The target was UPF0102 protein Ilyop_1521 from Fusobacteriaceae, possibly a single domain of it: MHNREKGDIYEAKALEFLKEQGYAFLEKNFRSKYGEIDIIVGKDEVTIFVEVKYRKSNRFGSGMDAVDTRKQRRIYLTAMKYIQEKNLKDAEFRFDLISFDREELIWNRNVIWGDSIGF

The starting design was a 94-residue minibinder: GEEEARREAEVLLGRIRFQRGNLREKRKELSPEEARALARYGDRRIDFARRVVRAIREGDPDATLADVRLAQRALRALARVARDGLPELVAEAR

Predicted structure:
């Protein structure tokens, strides 16, 4: 499928970048009833939940962003399922975004904070 | 009730881990002065939240759902300060 195949390519590029930064791969495409998380990596006892996005064109400002409160809440709930399933009771964690804009990789760290998701 | 307080305390524990993850990464972009101010402000609130979780888990009759909700509010304030309020925090520390 067209979008799926592109997503896989950019996810692979994002994962290679994260490995170059010293992160260990933990899982990809983790799904729950709430949503999904593209890449999960770890470093220094911190689990990082990563979303990967790409943009091919600037014709239309797509509605795609990580600041959507409902999406952020779903990502958080999915991460909690991962932590529970892997019995990571003491893990610290955060959420990052890797986006590709015309082949440029942009890494936005700390894209979800508790005050933005309403708990 | 007591059962609701226990459930909310588990949510609060997850919030503490999340806040610590955010702060660990945020600290990397701070000056020493900013890092000290944020640590002082944040450590107090995280310590309070941890004490509340412990008290609820241990069945302390003086620990209530209201304490859990107060700790949640303290952590929300910490997140806002860490993200947007560092200039004021540093100025007040001087």
């Amino acid at each position: 499928m067209h979008n799926r195949e592109k997503g896989d390519i950019y996810e692979a590029k994002a994962l290679e970048f994260l490995k170059e930064q010293g992160y260990a791969f933990l899982e990809k495409n983790f799904r729950s009833k709430y949503g999904e998380i593209d890449i999960i990596v770890g470093k220094d006892e911190v689990t990082i939940f990563v979303e990967v996005k790409y943009r091919k064109s600037n014709r239309f400002g797509s509605g795609m962003d990580a600041v959507d409160t409902r999406k952020q809440r779903r990502i958080y709930l999915t991460a909690m399922k991962y932590i529970q399933e892997k019995n990571l009771k003491d893990a610290e964690f955060r959420f990052d975004l890797i986006s590709f804009d015309r082949e440029e990789l942009i890494w936005n760290r700390n894209v979800i904070w508790g005050d933005s998701i309403g708990f | 009730g007591e059962e609701e307080a226990r459930r909310e305390a588990e949510v609060l524990l997850g919030r503490i881990r999340f806040q610590r993850g955010n702060l660990r990464e945020k600290r990397k972009e701070l000056s020493p002065e900013e890092a000290r101010a944020l640590a002082r402000y944040g450590d107090r609130r995280i310590d309070f939240a941890r004490r509340v979780v412990r008290a609820i888990r241990e069945g302390d009759p003086d620990a209530t759902l209201a304490d859990v909700r107060l700790a949640q509010r303290a952590l929300r304030a910490l997140a806002r300060v860490a993200r947007d309020g560092l200039p004021e925090l540093v100025a007040e520390a001087r």

The site on the target combined strand residues (Val46, Glu92 to Phe95, Arg109), Tyr76 from a helix, and loops including Lys89 to Ala91 and the stretch from Asn110 to Phe119. The binder met this mix of charged and aromatic groups with helices 1 and 3. All structures and changes in binding described here were computed predictions, not measurements. Each round mutated the parent sequence, meaning the best binder up to that point.

Round 1 put arginine in place of Glu25 on helix 1, and predicted affinity decreased sharply. The glutamate had formed salt bridges with target Arg94 and Arg109 and rested against Asn110. The mutant could not be placed reliably on the target, but a positive charge beside those arginines probably turned attraction into repulsion.

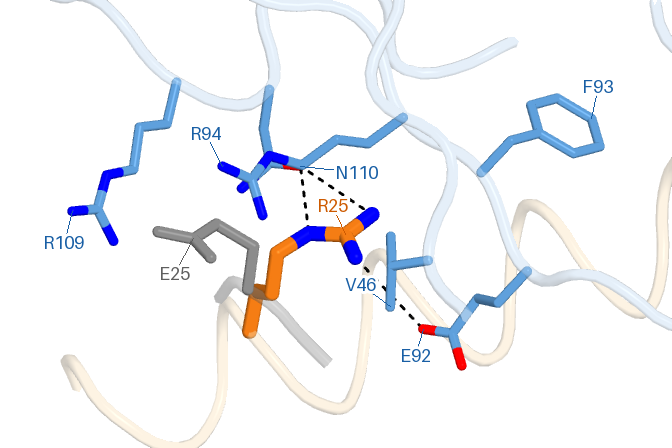
Arginine (orange) in place of Glu25 (gray), with target residues in blue, including Arg94, Arg109 and Asn110. Dashes in these pictures mark polar contacts in a single prediction; a bond that most other predictions lack is treated as absent in the text.

Round 2 combined aspartate in place of Gln72, glutamate in place of Arg80 and histidine in place of Arg83, all on helix 3, and was predicted to weaken binding greatly. Arg83 had lain against target Trp113 and paired with Asp115, while binder Gln72 and Arg80 only grazed target Phe119 and Asp115, respectively. No dependable complex emerged. A more negative surface facing Asp115 was a plausible cause, though no single mutation could be blamed.

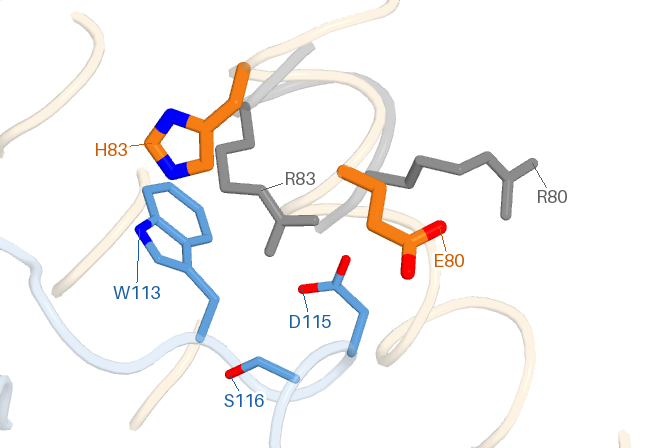
Histidine in place of Arg83 and glutamate in place of Arg80, overlaid on the parent's pose near target Trp113, Asp115 and Ser116.

With lysine in place of Glu25 in round 3, predicted affinity decreased steeply. The binding mode was uncertain, but lysine, like arginine, could not replace the salt bridges to target Arg94 and Arg109, suggesting that charge was the shared problem.

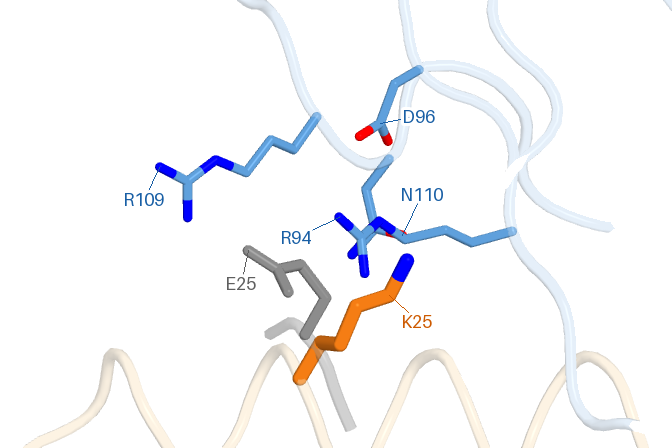
Lysine in place of Glu25, overlaid on the parent's pose near target Arg94, Arg109 and Asn110.

Round 4 tried valine in place of Arg17, tyrosine in place of Arg24 and glutamine in place of Arg76, giving a large decrease in predicted affinity. On helix 1, Arg17 had hydrogen-bonded to the backbone of target Lys89, and Arg24 had paired with target Glu92. From helix 3, Arg76 had reached the backbone of target Phe119. Losing these long, charged donors probably mattered, but there was no trustworthy structure, and their effects could not be separated.

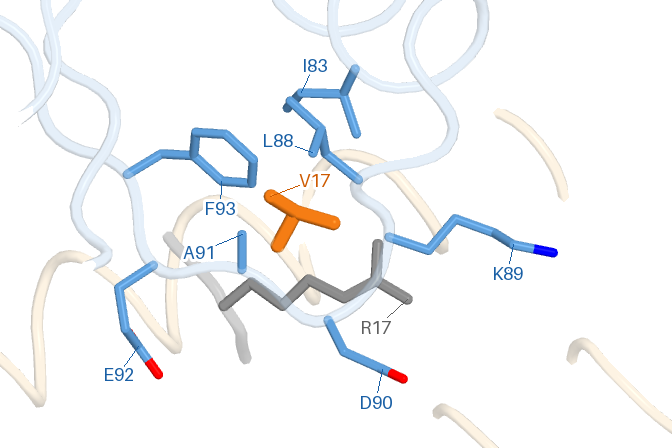
Valine in place of Arg17, with target Lys89, Asp90, Ala91 and Phe93.

Aspartate in place of Asn22, in round 5, was predicted to weaken binding severely. This helix 1 asparagine had hydrogen-bonded to target Asn110 and the Ile112 backbone while touching Trp113. Aspartate has nearly the same shape but is charged and lacks the amide's donor group, which may explain why no convincing complex was found.

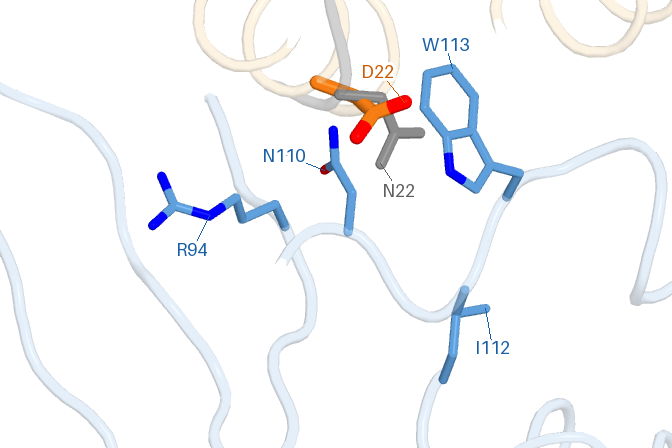
Aspartate in place of Asn22, overlaid on the parent's pose near target Asn110, Ile112 and Trp113.

In round 6, isoleucine in place of Ala82 decreased predicted affinity by a wide margin. The alanine's methyl group on helix 3 had sat against target Trp113. The mutant's placement was unresolved, but the gap was probably too narrow for a bulkier side chain.

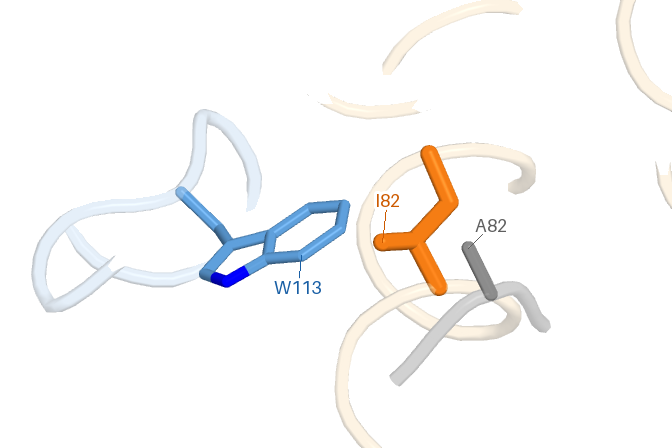
Isoleucine in place of Ala82, overlaid on the parent's pose beside target Trp113.

Round 7 placed tyrosine in place of Asn22 and was predicted to weaken binding greatly. No reliable arrangement was found. Tyrosine's hydroxyl sits at the far end of a rigid ring, so it probably could not reproduce asparagine's short reach to target Asn110 and Ile112.

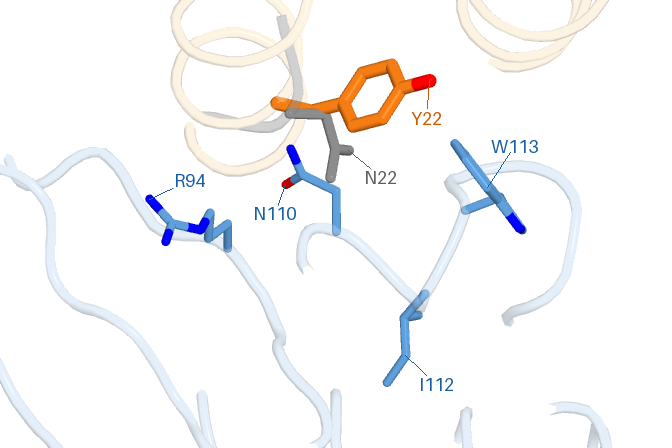
Tyrosine in place of Asn22, with target Asn110, Ile112 and Trp113.

Tryptophan in place of Asn22 followed in round 8, and predicted affinity decreased sharply. Any stacking with target Trp113 remained speculative, since the complex was uncertain. Together with aspartate and tyrosine, this suggested that the position needed both compact size and amide chemistry.

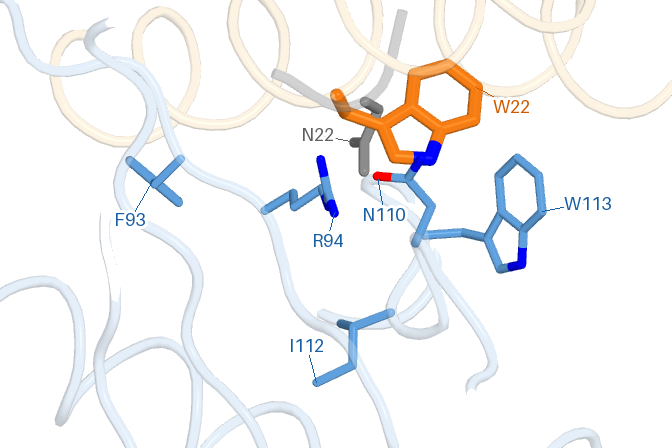
Tryptophan in place of Asn22, with target Asn110, Ile112 and Trp113.

Round 9 used valine in place of Ala82, which was predicted to weaken binding severely. It gave no dependable structure. Although smaller than isoleucine, valine also branches next to the backbone, so both may have crowded target Trp113 or suited the helix less well than alanine.

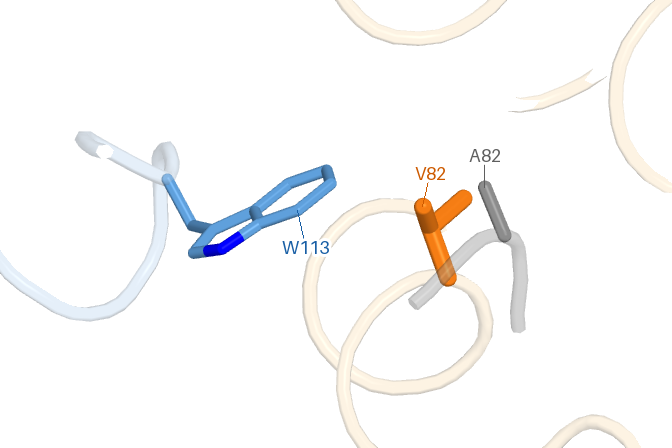
Valine in place of Ala82, beside target Trp113.

With tyrosine in place of Gly21, round 10 brought a large decrease in predicted affinity. The glycine on helix 1 had only brushed target Glu92, Phe93, Arg94 and Asn110. The mutant could not be positioned with confidence, but having no side chain here was probably what let the helix approach the strand.

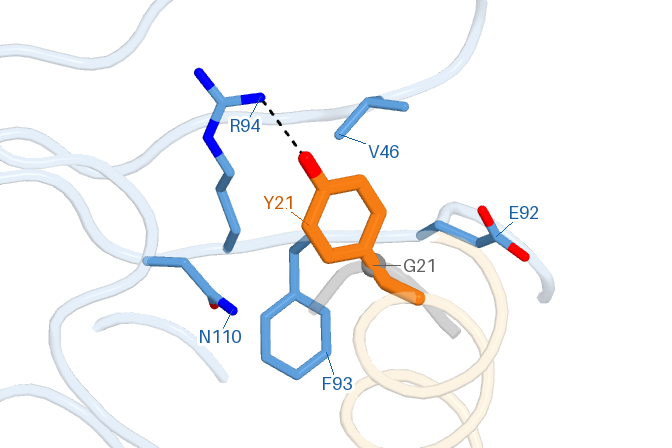
Tyrosine in place of Gly21, with target Glu92, Phe93, Arg94 and Asn110.

Round 11 combined methionine in place of Arg15, methionine in place of Phe18 and tryptophan in place of Asn22, and predicted affinity decreased steeply. On helix 1, Arg15 had hydrogen-bonded to the target's Phe119 backbone, and Phe18 had nestled among target residues including Tyr76, Phe93, Phe95 and Trp113. The new complex was unresolved. Since the tryptophan alone had already been damaging, this said little about the methionines. The starting design remained the parent sequence.

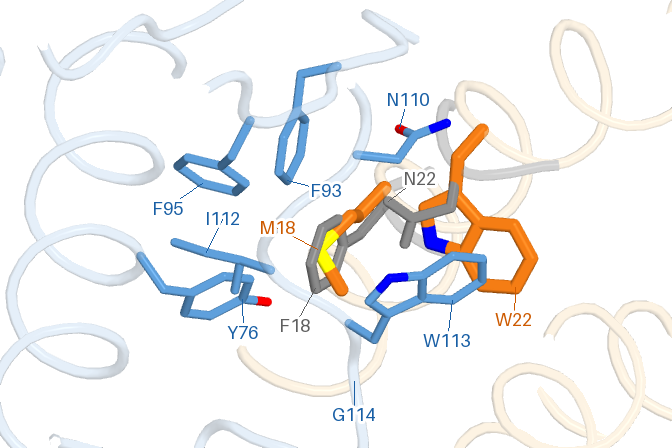
Methionine in place of Phe18 and tryptophan in place of Asn22, with target Tyr76, Phe93, Asn110 and Trp113.

Round 12 put asparagine in place of Phe18, and predicted affinity increased. Asparagine gave up much of the ring's packing but still touched target Tyr76 and Phe93, and it added a hydrogen bond to the Phe93 backbone. Binder Arg17 also gained a backbone-to-backbone hydrogen bond with that residue. Binder Asn22 settled against target Asn110 as binder Glu25 left it, and binder Arg76 stopped packing against target Phe119. Bonding to the strand's backbone apparently outweighed the lost hydrophobic contact. This became the parent sequence.

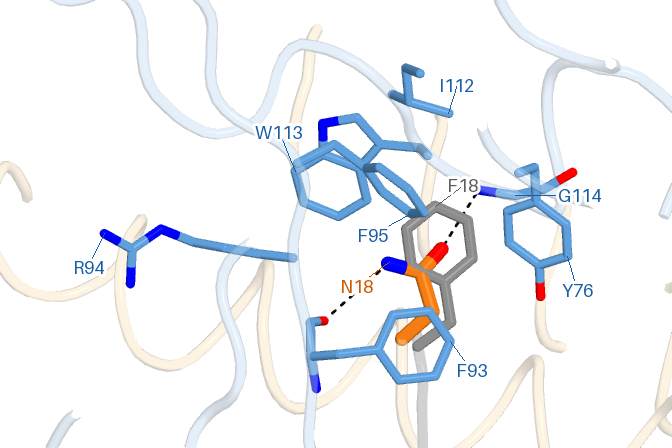
Asparagine in place of Phe18, with target Tyr76, Phe93, Phe95 and Trp113.

Asparagine in place of Leu13, in round 13, was predicted to strengthen binding. The helix 1 leucine had made no consistent contact, and asparagine only skimmed target Lys89, while binder Arg24 lost a hydrogen bond to the target's Asp44 backbone. The contacts did not explain the gain, but the mutation was carried forward.

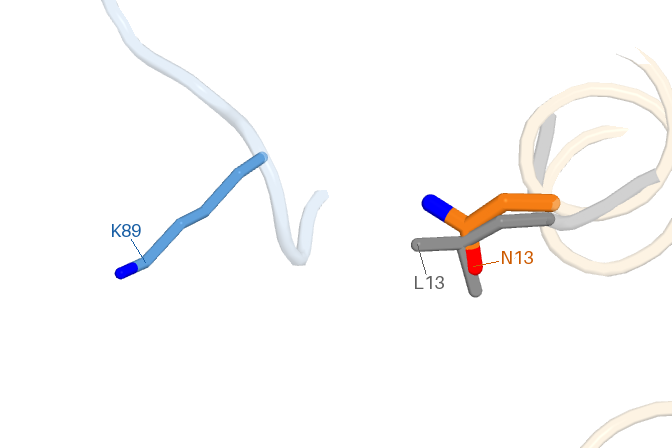
Asparagine in place of Leu13, near target Lys89.

Round 14 tried histidine in place of Arg20, arginine in place of Ala79 and glutamate in place of Arg83, and predicted affinity decreased greatly. On helix 1, histidine reduced a salt bridge with target Glu92 to a hydrogen bond. On helix 3, Arg79 kept contact with target Trp113 and bonded to Ser116 but no longer touched Asp115, while binder Glu83 nearly lost hold of the tryptophan. New links elsewhere, including binder Arg50 pairing with target Glu92, evidently did not compensate. Removing the original arginines was a likely cause, though neither change was tested alone.

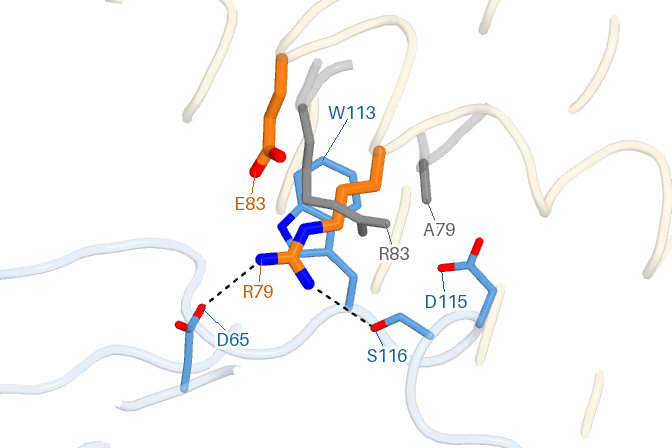
Arginine in place of Ala79 and glutamate in place of Arg83, with target Trp113, Asp115 and Ser116.

In round 15, histidine in place of Arg15, lysine in place of Leu23 and isoleucine in place of Glu25 were together predicted to weaken binding severely. These helix 1 residues had engaged target Gly114 and Phe119, Trp113, and the Arg94 and Arg109 pair, respectively. No reliable complex remained to inspect. Losing the glutamate's salt bridges fitted the earlier results, but any of the mutations could have contributed.

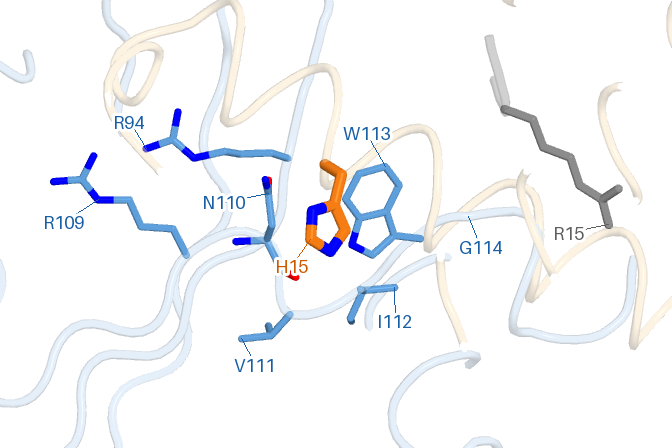
Histidine in place of Arg15, overlaid on the parent's pose with target Ile112, Trp113 and Gly114.

Round 16 combined methionine in place of Gln19, threonine in place of Ser31 and phenylalanine in place of Gln72, and predicted affinity increased. Met19 on helix 1 lay against target Trp113, which the glutamine had hardly reached. Phe72 on helix 3 made new contact with target Gly118 and Phe119, while loop position 31 stayed out of the interface. Binder Glu8 replaced Val11 against target Phe119, and the backbones of binder Gly14 and Arg15 gained hydrogen bonds to target Tyr76, although binder Asn22 lost one to target Asn110. Better coverage of the target's aromatic rings was a reasonable explanation, but no mutation was isolated. All three entered the parent sequence.

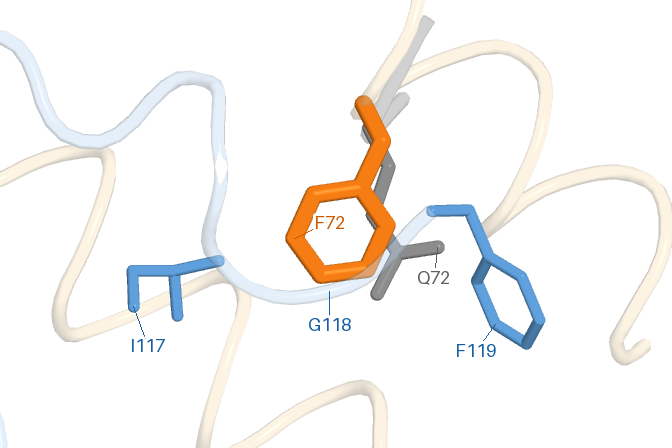
Phenylalanine in place of Gln72, with target Ile117, Gly118 and Phe119.

Round 17 put phenylalanine back in place of Asn18, which was predicted to weaken binding. The ring regained contact with target Phe95 and Ile112 to Gly114, but the hydrogen bond to the Phe93 backbone vanished. So did the binder's backbone bonds to target Tyr76 and its Glu8 contact with target Phe119. As in round 12, backbone hydrogen bonding here seemed worth more than broad packing.

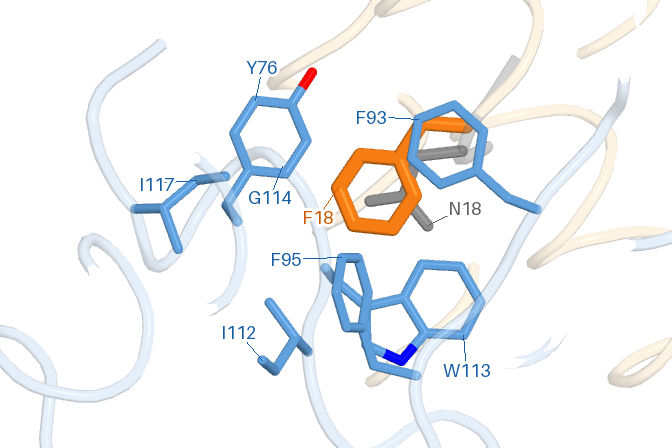
Phenylalanine in place of Asn18, with target Tyr76, Phe93, Phe95 and Trp113.

With tyrosine in place of Asn18 in round 18, predicted affinity decreased sharply. Tyrosine packed like phenylalanine and even hydrogen-bonded to the target backbone at Ile112, Trp113 and Gly114, yet it forfeited the same bonds to Phe93 and Tyr76. A ring may have kept helix 1 from seating closely, though the contacts did not explain why tyrosine fared worse than phenylalanine.

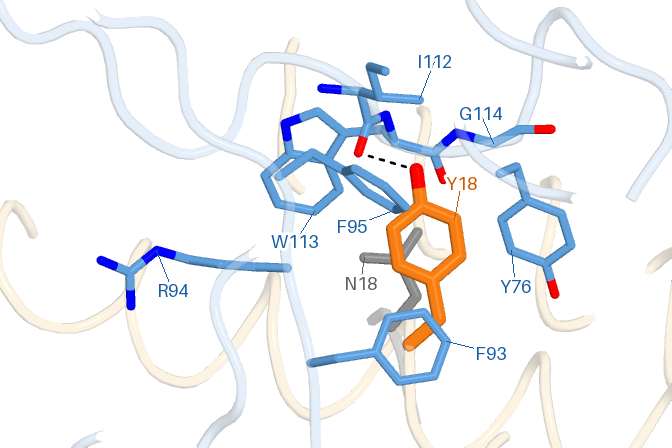
Tyrosine in place of Asn18, with target Tyr76, Phe93, Ile112, Trp113 and Gly114.

The best design came from round 16, with a confidently modelled interface and far higher predicted affinity than the start. It carried Asn13, Asn18, Met19, Thr31 and Phe72: GEEEARREAEVLNGRIRNMRGNLREKRKELTPEEARALARYGDRRIDFARRVVRAIREGDPDATLADVRLAFRALRALARVARDGLPELVAEAR

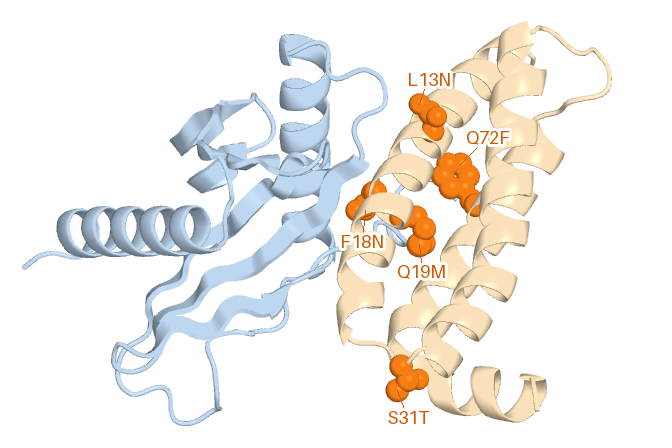
The final complex, with the target pale blue, the binder pale orange and side chains that differ from the start as orange spheres.

Overall, the predictions favored a helix 1 that lay close to the target with compact side chains: asparagine at 18 for the target's Phe93 backbone, glycine at 21, and asparagine at 22 for target Asn110 and Ile112. Around these, they favored glutamate at 25 facing target Arg94 and Arg109, arginines at 20 and 24 facing target Glu92, and arginine at 83 facing target Asp115. Binder arginines 15, 17 and 76 bonded to the target's loop backbones, although all the arginines were tested only in combinations. Nonpolar contact suited target Trp113, covered by binder Met19, Leu23, Ala79 and Ala82, and target Phe119, met by binder Leu65 and Phe72. The changes to avoid, by these predictions, were positive charge at 25, aromatic rings at 18, 21 or 22, aspartate at 22, and branched side chains at 82.